# An antibody interface on a Desulfovibrio SPOR domain

The target is a SPOR domain-containing protein from an unclassified Desulfovibrio, possibly just one domain of it.

Target: SGTGRVRIQSLGGVPQLRDDGDFTGAYYVQVGAFANKDNADRLTRTLAKAGHKSRIRYGSNNMWNVQAGPWPDSFGAQKQLEIFSILYPGSFVVGD

Starting antibody Fv: VH: DVQLKQSGPGLVQPSQSLSITCTVSGFSLTDYDVHWVRQSPGKGLEWLGVILDDGVTYYNAAFISRLTISKDNSKSQVFFKMNSLQANDTGIYYCGRELLNGQIDYWGQGTSVTVSS VL: DIQMTQTTSSLSASLGDRVTISCRASQDIVNNLNWYQQKPDGTVKLLIYYASYLESGVPSRFSGSGSGTDYSLTISNLEQEDIATYFCQQSFLRRNTFGGGTKLEIK

Computed backbone of the complex, before any changes:
């Protein structure tokens, strides 16, 4: 998957869009995966209503993946699971 | 160099509208979200709203009935318009670029707004 | 709304001192806490993001710490240019909120 392609980690910097289309150093929490994009859109709107930034990415799992974030490293994203795993069981950290 | 330059000023009569243009350079408005924050003697720093890279807006509920944020990507300009100003709207208004997830890394110079009685 | 409290509104210290500015959130903000410096002329810049990450170009004498509801900004070896008001901000929610500020003066 594209989640493991981050080539440069910045512990004190801002993730940057690279020439290959991946952010370096950005991490997300995947909170849902849907075959139907409308359902991913609905979850995204639910997250927005709750005040959380998120994105949708179509992945190698052939699903529309809803991902909260970004956070600057995997530790930062992992700490967010304290909240997101309660709200959305089965949530996990992905790197971009 | 990243810069956000705000049009200014300044003196507004009660019940009139405030318009501020934030002209950005060193980055594209199609890549970054832009926030508006004000500073007033009574409430300190107060988040007003954001326009996302894709044009979607979110507003502080206290301002949603009278605030409109818009942009022109090709001109690198973000527009702030707030109607029906009152004396307690006096303050300094800032635009700012989002760093990653809600942090504002570059701020405009501020626009001082006085609502006369 | 998440309330952000900076109990100390002003602080006076000497050049070379180590100062600590505190910020408390009304709920757990999971390290989504940022620090800003506002100079007397009104210019604002980001110092620290996500509780402890130093923004590019910010001197290493600035550091951030904390978790949960309690966060701190520390300035070691205080310099004249550090005269400013320091604000914390939670960015856990898009509807973000700021502390009341701590004005730092050099005596």
């Amino acid at each position: 998957s594209g989640t493991g392609r981050v080539r440069i980690q910045s512990l004190g910097g801002v993730p940057q869009l690279r020439d290959d289309g991946d952010f370096t150093g950005a991490y997300y929490v995947q909170v849902g995966a849907f075959a139907n994009k409308d359902n991913a859109d609905r979850l995204t709107r639910t997250l927005a209503k709750a005040g959380h930034k998120s994105r949708i990415r179509y992945g190698s799992n052939n699903m529309w993946n809803v991902q909260a974030g970004p956070w600057p490293d995997s530790f930062g994203a992992q700490k967010q699971l304290e909240i997101f795993s309660i709200l959305y069981p089965g949530s996990f950290v992905v790197g971009d | 160099d990243v810069q956000l330059k705000q049009s200014g000023p300044g003196l507004v009569q009660p019940s009139q509208s405030l318009s501020i243009t934030c002209t950005v350079s060193g980055f594209s408005l199609t890549d970054y979200d832009v926030h508006w924050v004000r500073q007033s003697p009574g409430k300190g720093l107060e988040w007003l709203g954001v326009i996302l890279d894709d044009g979607v807006t979110y507003y502080n509920a206290a301002f949603i009935s009278r605030l409109t944020i818009s942009k022109d990507n090709s001109k690198s300009q973000v527009f702030f318009k707030m109607n029906s100003l009152q004396a307690n709207d006096t303050g300094i208004y800032y635009c700012g670029r989002e760093l990653l997830n809600g942090q504002i890394d570059y701020w405009g110079q501020g626009t001082s707004v006085t609502v006369s009685s | 709304d998440i309330q952000m409290t900076q109990t100390t509104s002003s602080l006076s210290a000497s050049l070379g001192d180590r100062v600590t500015i505190s910020c408390r959130a009304s709920q757990d903000i999971v390290n989504n806490l940022n620090w800003y410096q506002q100079k007397p002329d009104g210019t604002v810049k980001l110092l620290i993001y996500y509780a402890s990450y130093l923004e590019s170009g910010v001197p290493s004498r600035f550091s951030g710490s904390g978790s949960g509801t309690d966060y701190s900004l520390t300035i070691s070896n205080l310099e004249q240019e550090d005269i400013a008001t320091y604000f914390c901000q939670q960015s856990f929610l898009r509807r973000n909120t700021f502390g009341g500020g701590t004005k730092l003066e050099i005596k």

The site includes the target's G51–K53 and G69–D73 loops and a helix bearing K79, Q80 and I83. Numbering runs sequentially along each chain, without an antibody numbering scheme.

All structures and effects on binding here are computed, not measured. Each mutant is compared with the parent, the best design up to that point.

## The light-chain loops

Light-chain Y49R and L93F together make predicted affinity much lower. In the parent, framework residue Y49 rests on the target's P72, and L93 on its G51. The mutant has no reliable pose, so neither change can be singled out.

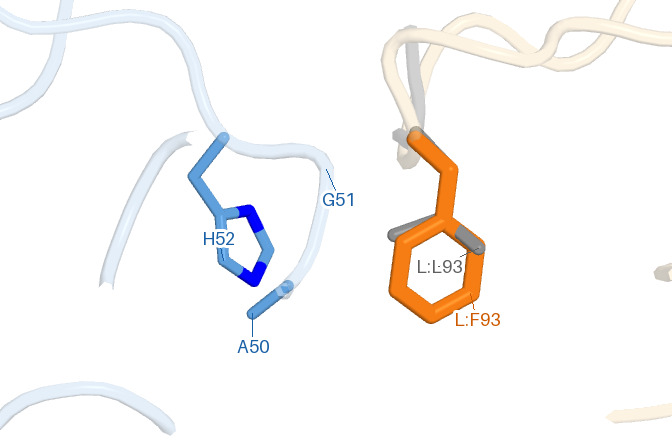
Light-chain L93F overlaid on the parent's pose near target A50, G51 and H52, with the old side chain gray, the new one orange and target residues blue. These views use one predicted model apiece and draw its polar contacts as dashes; the discussion ignores those that don't recur across predictions.

With heavy-chain Y32R and L52S plus light-chain V30I, predicted affinity is higher. Neither heavy-chain position holds a steady contact in this comparison. Light-chain I30 keeps valine's packing on target K79 and Q80 and its backbone hydrogen bond to Q80, and also reaches I83. Fuller hydrophobic packing against the helix plausibly helps. This mutant becomes the parent.

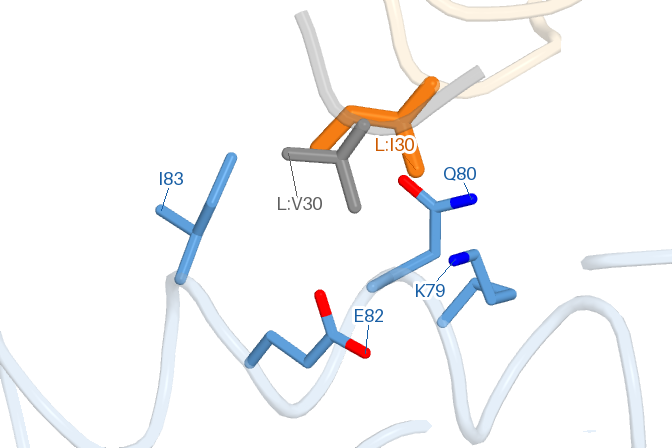
Light-chain V30I beside target K79, Q80, E82 and I83.

Predicted affinity is higher for light-chain N31D with A51T. The parent's N31 has no steady partner, whereas the negatively charged aspartate forms a salt bridge with target K79. Light-chain position 51 stays off the target, making the charge pair the likelier explanation. Both changes carry forward.

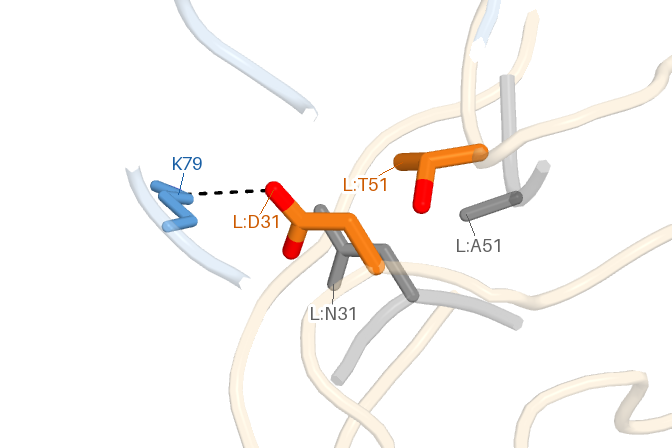
Light-chain N31D and A51T, shown with target K79.

## Light-chain CDR3 and its neighbours

Combining heavy-chain R32Y with light-chain N32D and R94Y gives much lower predicted affinity. Heavy-chain R32, which in the current parent lies against target F23, loses that contact as tyrosine. Light-chain D32 still hydrogen-bonds to target W71 and Q80, but light-chain Y50 loses its bond to Q80. Light-chain Y94 keeps the backbone bond to target G51 and adds packing on K53.

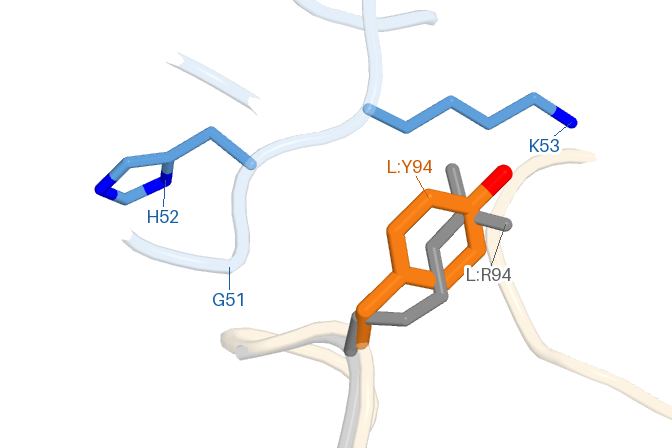
Light-chain R94Y near target G51, H52 and K53.

Light-chain I30A, R94Y and R95K leave predicted affinity much lower. Alanine keeps the backbone bond to target Q80 but no longer packs on Q80 or I83, suggesting that position 30 needs more bulk. Y94 again reaches target K53, and neither residue at position 95 makes steady contact.

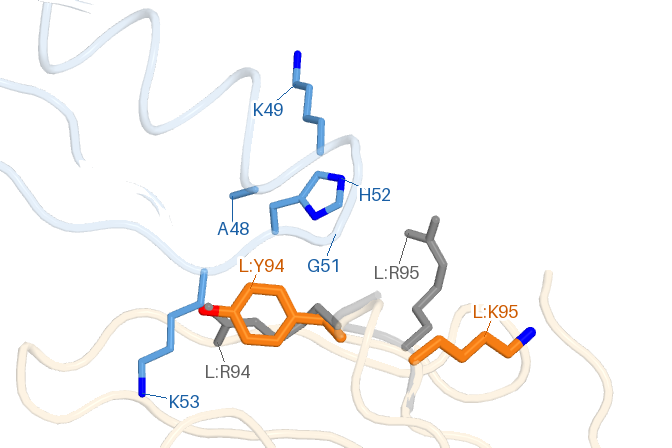
Light-chain R94Y and R95K with target A48, K49, G51, H52 and K53.

For heavy-chain D31S with light-chain Y53N and R94Y, predicted affinity is much lower. Heavy-chain S31 preserves the contact with target L17. Light-chain Y53 packs on target P72 and D73 and hydrogen-bonds to D73, while the shorter asparagine only grazes P72. Light-chain Y94 also loses the backbone bond to G51, so both light-chain changes may contribute.

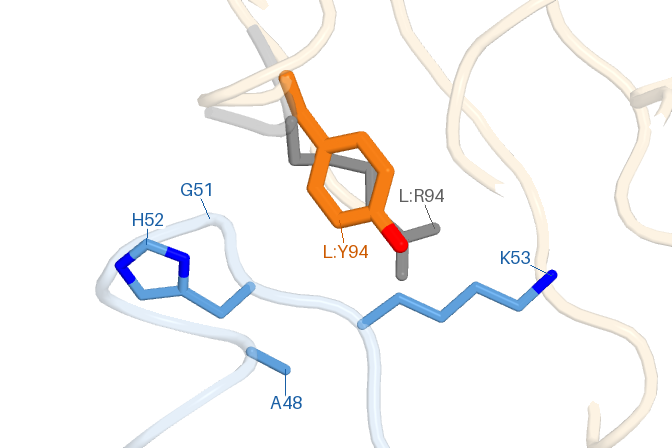
Light-chain R94Y beside target A48, G51, H52 and K53.

Heavy-chain R32K and light-chain F92Y leave predicted affinity essentially unchanged, and the parent stays. Tyrosine packs on target H52 as phenylalanine does. Lysine gives up the F23 contact, and the heavy chain also loses target L17 and P15, which suggests these outlying contacts matter little.

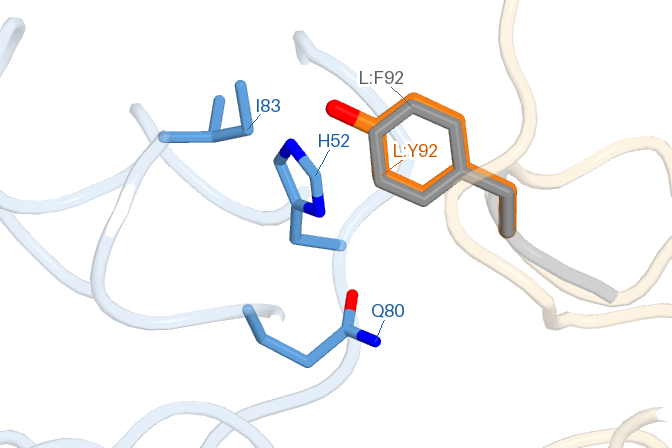
Light-chain F92Y near target H52, Q80 and I83.

Heavy-chain R32I, joined by light-chain D31I and Y50R, yields much lower predicted affinity. No dependable pose emerges. Light-chain I31 cannot form a salt bridge with target K79, and R50 replaces a tyrosine that packs on W71, P72 and G76 and hydrogen-bonds to Q80 and the G76 backbone. Either could be costly, probably more so than disturbing the heavy chain's F23 contact.

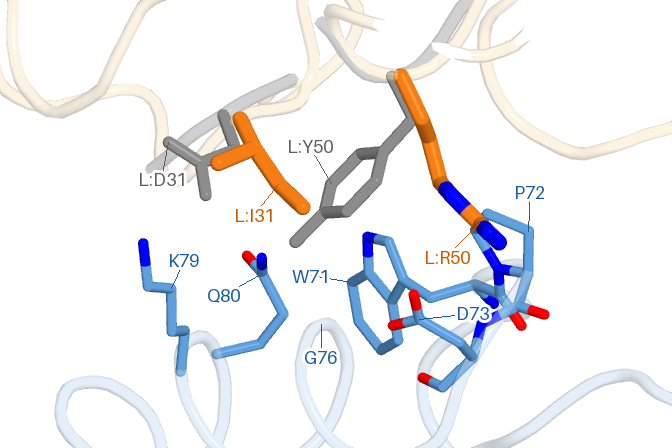
Light-chain Y50R and D31I overlaid on the parent's pose, with target W71, P72, D73, G76, K79 and Q80.

Pairing light-chain S52N with R94Y makes predicted affinity lower. Position 52 has no steady contact either way, and Y94 retains arginine's packing and backbone bond at target G51. The contacts do not explain the drop, although R94Y recurs among the mutants that fall behind.

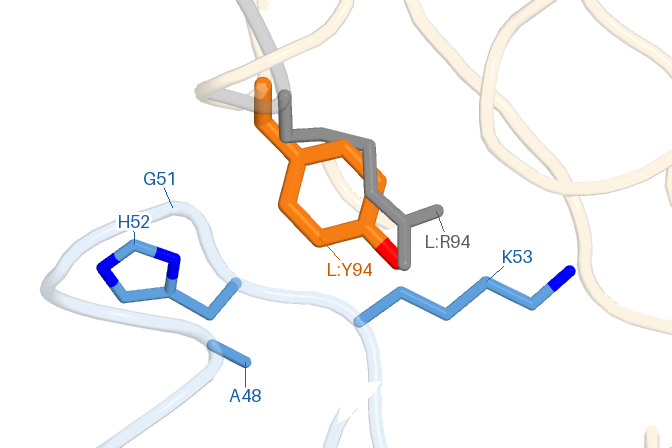
Light-chain R94Y with target A48, G51, H52 and K53.

## The heavy chain around K53 and P70

With heavy-chain L100Y and N101F, both in CDR3, predicted affinity is much lower. L100 nestles against target P15, F23 and P70–P72 and makes a backbone hydrogen bond to K53, whereas tyrosine merely brushes K53 and P70. F101 packs on P70–P72 but lacks asparagine's bond to the P70 backbone. The pose shifts, perhaps because the rings are too bulky to fit together.

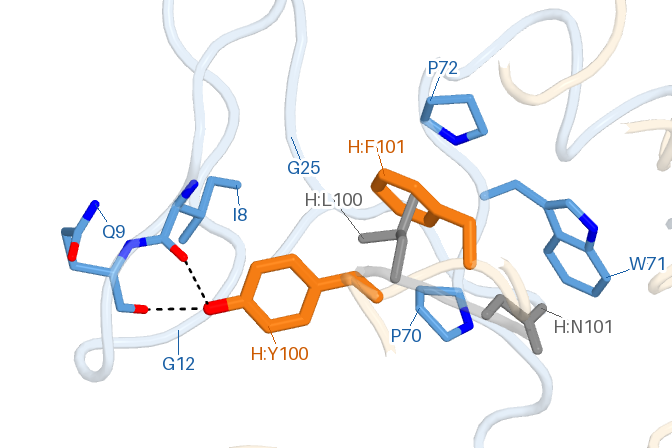
Heavy-chain L100Y and N101F, with the parent overlaid on the new pose, near target I8, Q9, G12, G25 and P70–P72.

Predicted affinity is lower for heavy-chain D31N and D33Y with light-chain S56D. Heavy-chain Y33 packs on target K53 but cannot replace aspartate's salt bridge, the likeliest cost. Heavy-chain N31 loosens the contact with target L17 and skims D19, while light-chain position 56 stays clear of the target.

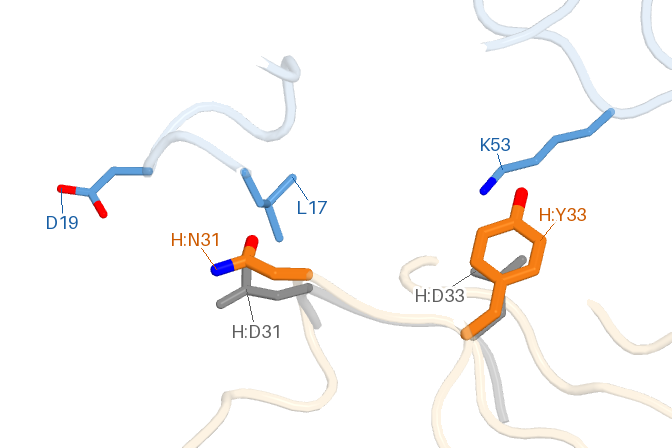
Heavy-chain D31N and D33Y with target L17, D19 and K53.

Heavy-chain N101W plus light-chain L93N brings much lower predicted affinity. Tryptophan packs on target H52 and K53, giving up the bond to the P70 backbone, and neighbouring heavy-chain L100 loses target W71. Light-chain N93 keeps target G51 but loses H52. Light-chain R94 also ends up near K53, where like charges may repel.

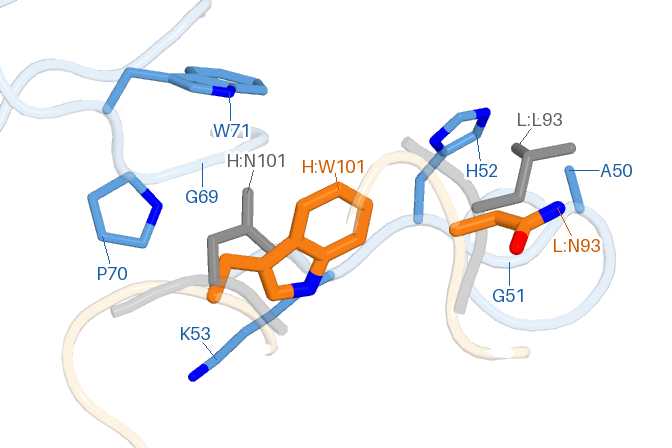
Heavy-chain N101W and light-chain L93N among target A50–K53 and G69–W71.

When heavy-chain Y58Q and L99S accompany light-chain N32T, predicted affinity is much lower. In the parent, heavy-chain Y58 rests on target A48, heavy-chain L99 hardly reaches F23, and light-chain N32 hydrogen-bonds to W71 and Q80. Threonine may be too short for that bridge, but without a trustworthy pose the cause stays open.

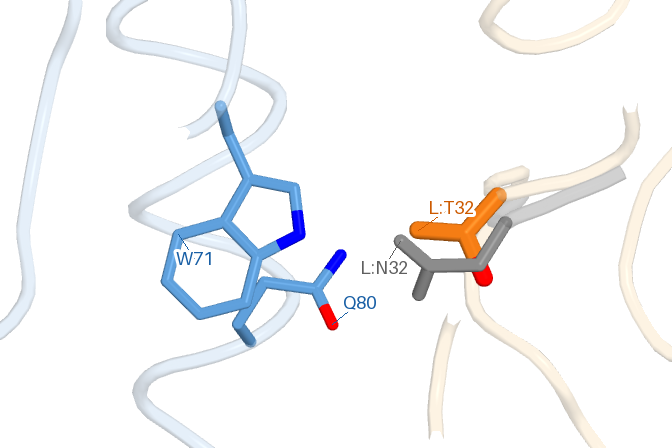
Light-chain N32T overlaid on the parent's pose, with target W71 and Q80.

## Around P72, H52 and Q80

Predicted affinity holds about level with light-chain Y50H, Y53R and F92Y, so the parent is retained. H50 keeps only the packing on target P72, shedding tyrosine's hydrogen bonds. R53 still packs on P72 and turns the hydrogen bond with target D73 into a salt bridge, which may compensate. Y92 stays on target H52.

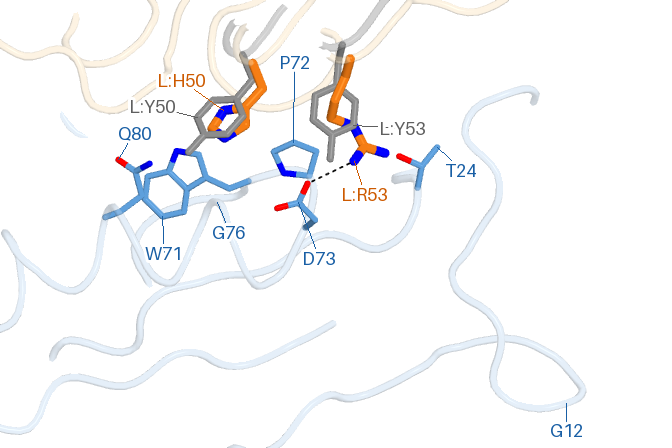
Light-chain Y53R and Y50H with target G12, T24, W71–D73, G76 and Q80.

Heavy-chain Y58K and light-chain L93Q result in lower predicted affinity. Both trade packing for hydrogen bonds to the target backbone: K58 at A48, and Q93 at A50 in place of leucine's contacts with G51 and H52. The pose moves, bringing light-chain R94 close to the like-charged target K53. This edge seems to prefer nonpolar contact.

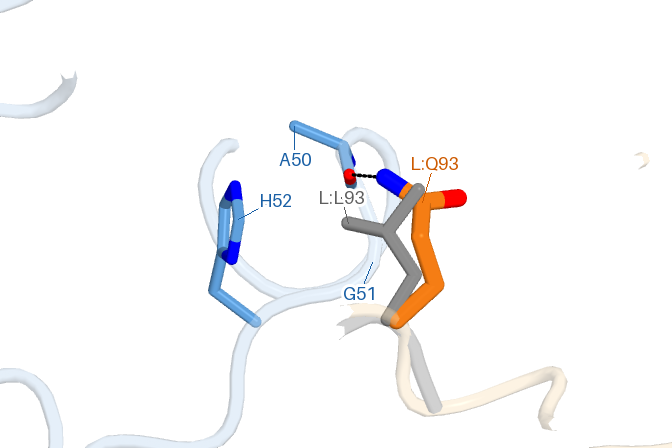
Light-chain L93Q beside target A50, G51 and H52.

For light-chain N32S with L93F, predicted affinity is much lower. Serine scarcely reaches target Q80 and loses asparagine's hydrogen bonds to it and W71. F93 keeps target H52 but leaves G51, and light-chain F92 loses H52. Both a short side chain at 32 and a ring at 93 may fit poorly.

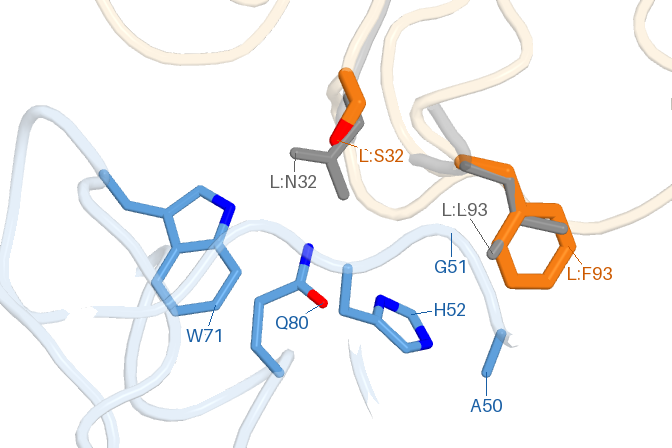
Light-chain L93F and N32S with target A50–H52, W71 and Q80.

Heavy-chain E98K and N101L with light-chain Y49N make predicted affinity much lower. The mutant finds no convincing pose. Lysine puts a positive charge where glutamate pairs with target K53, leucine's side chain cannot hydrogen-bond to P70, and asparagine removes the ring resting on P72. Any of these could contribute.

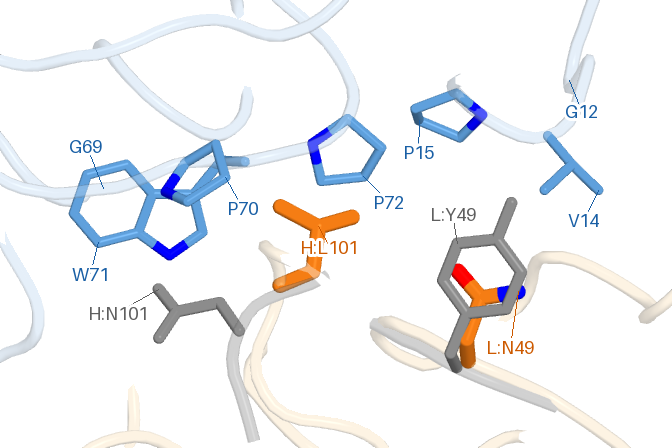
Heavy-chain N101L and light-chain Y49N overlaid on the parent's pose, with target G12, V14, P15 and G69–P72.

Predicted affinity is much lower with heavy-chain Q103E and light-chain N32D and R94Y. Heavy-chain position 103 has no steady contact, and light-chain Y94 keeps its hold on target G51. Light-chain D32 still bonds to W71 and Q80, yet light-chain Y50 again loses Q80. Aspartate may disturb this polar network, though it is only tested alongside R94Y.

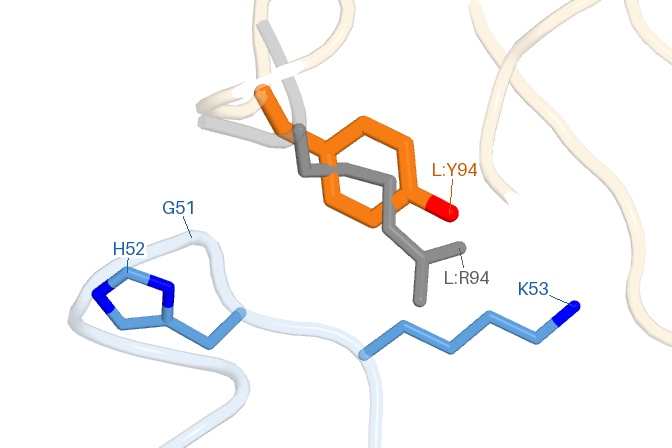
Light-chain R94Y next to target G51, H52 and K53.

## What the target wants

The best design carries heavy-chain Y32R and L52S and light-chain V30I, N31D and A51T. Its modelled interface is confident, and its predicted affinity is much higher than the starting antibody's.

Final design: VH: DVQLKQSGPGLVQPSQSLSITCTVSGFSLTDRDVHWVRQSPGKGLEWLGVISDDGVTYYNAAFISRLTISKDNSKSQVFFKMNSLQANDTGIYYCGRELLNGQIDYWGQGTSVTVSS VL: DIQMTQTTSSLSASLGDRVTISCRASQDIIDNLNWYQQKPDGTVKLLIYYTSYLESGVPSRFSGSGSGTDYSLTISNLEQEDIATYFCQQSFLRRNTFGGGTKLEIK

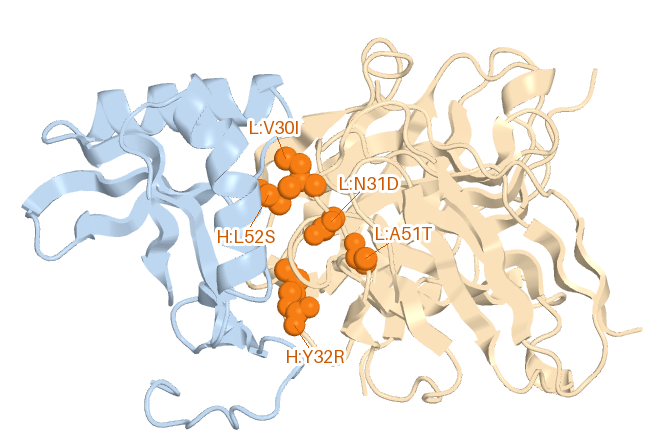
The final complex, with the target pale blue, the antibody pale orange and side chains that differ from the start as orange spheres.

Because the changes come in groups, lessons about single positions are inferences. The predictions favor acids facing the target's lysines: heavy-chain D33 and E98 at K53, and light-chain D31 at K79. Along the target helix, they favor hydrophobic isoleucine at light-chain 30 and asparagine at light-chain 32, bridging W71 and Q80.

On the target's P70–D73 stretch, they favor heavy-chain L100 for packing and N101 for its hydrogen bond, alongside light-chain tyrosines 49, 50 and 53. Histidine at 50 is tolerated in the company of arginine at 53. At the A48–H52 edge, they favor heavy-chain Y58, light-chain L93 and R94, and either phenylalanine or tyrosine at light-chain 92.

The predictions argue against aromatic bulk at heavy-chain 100 and 101, removing the acids near K53, shrinking light-chain 30 or 32, and replacing light-chain L93 with a polar or aromatic residue. Light-chain R94Y is also best avoided, since every mutant carrying it has lower predicted affinity.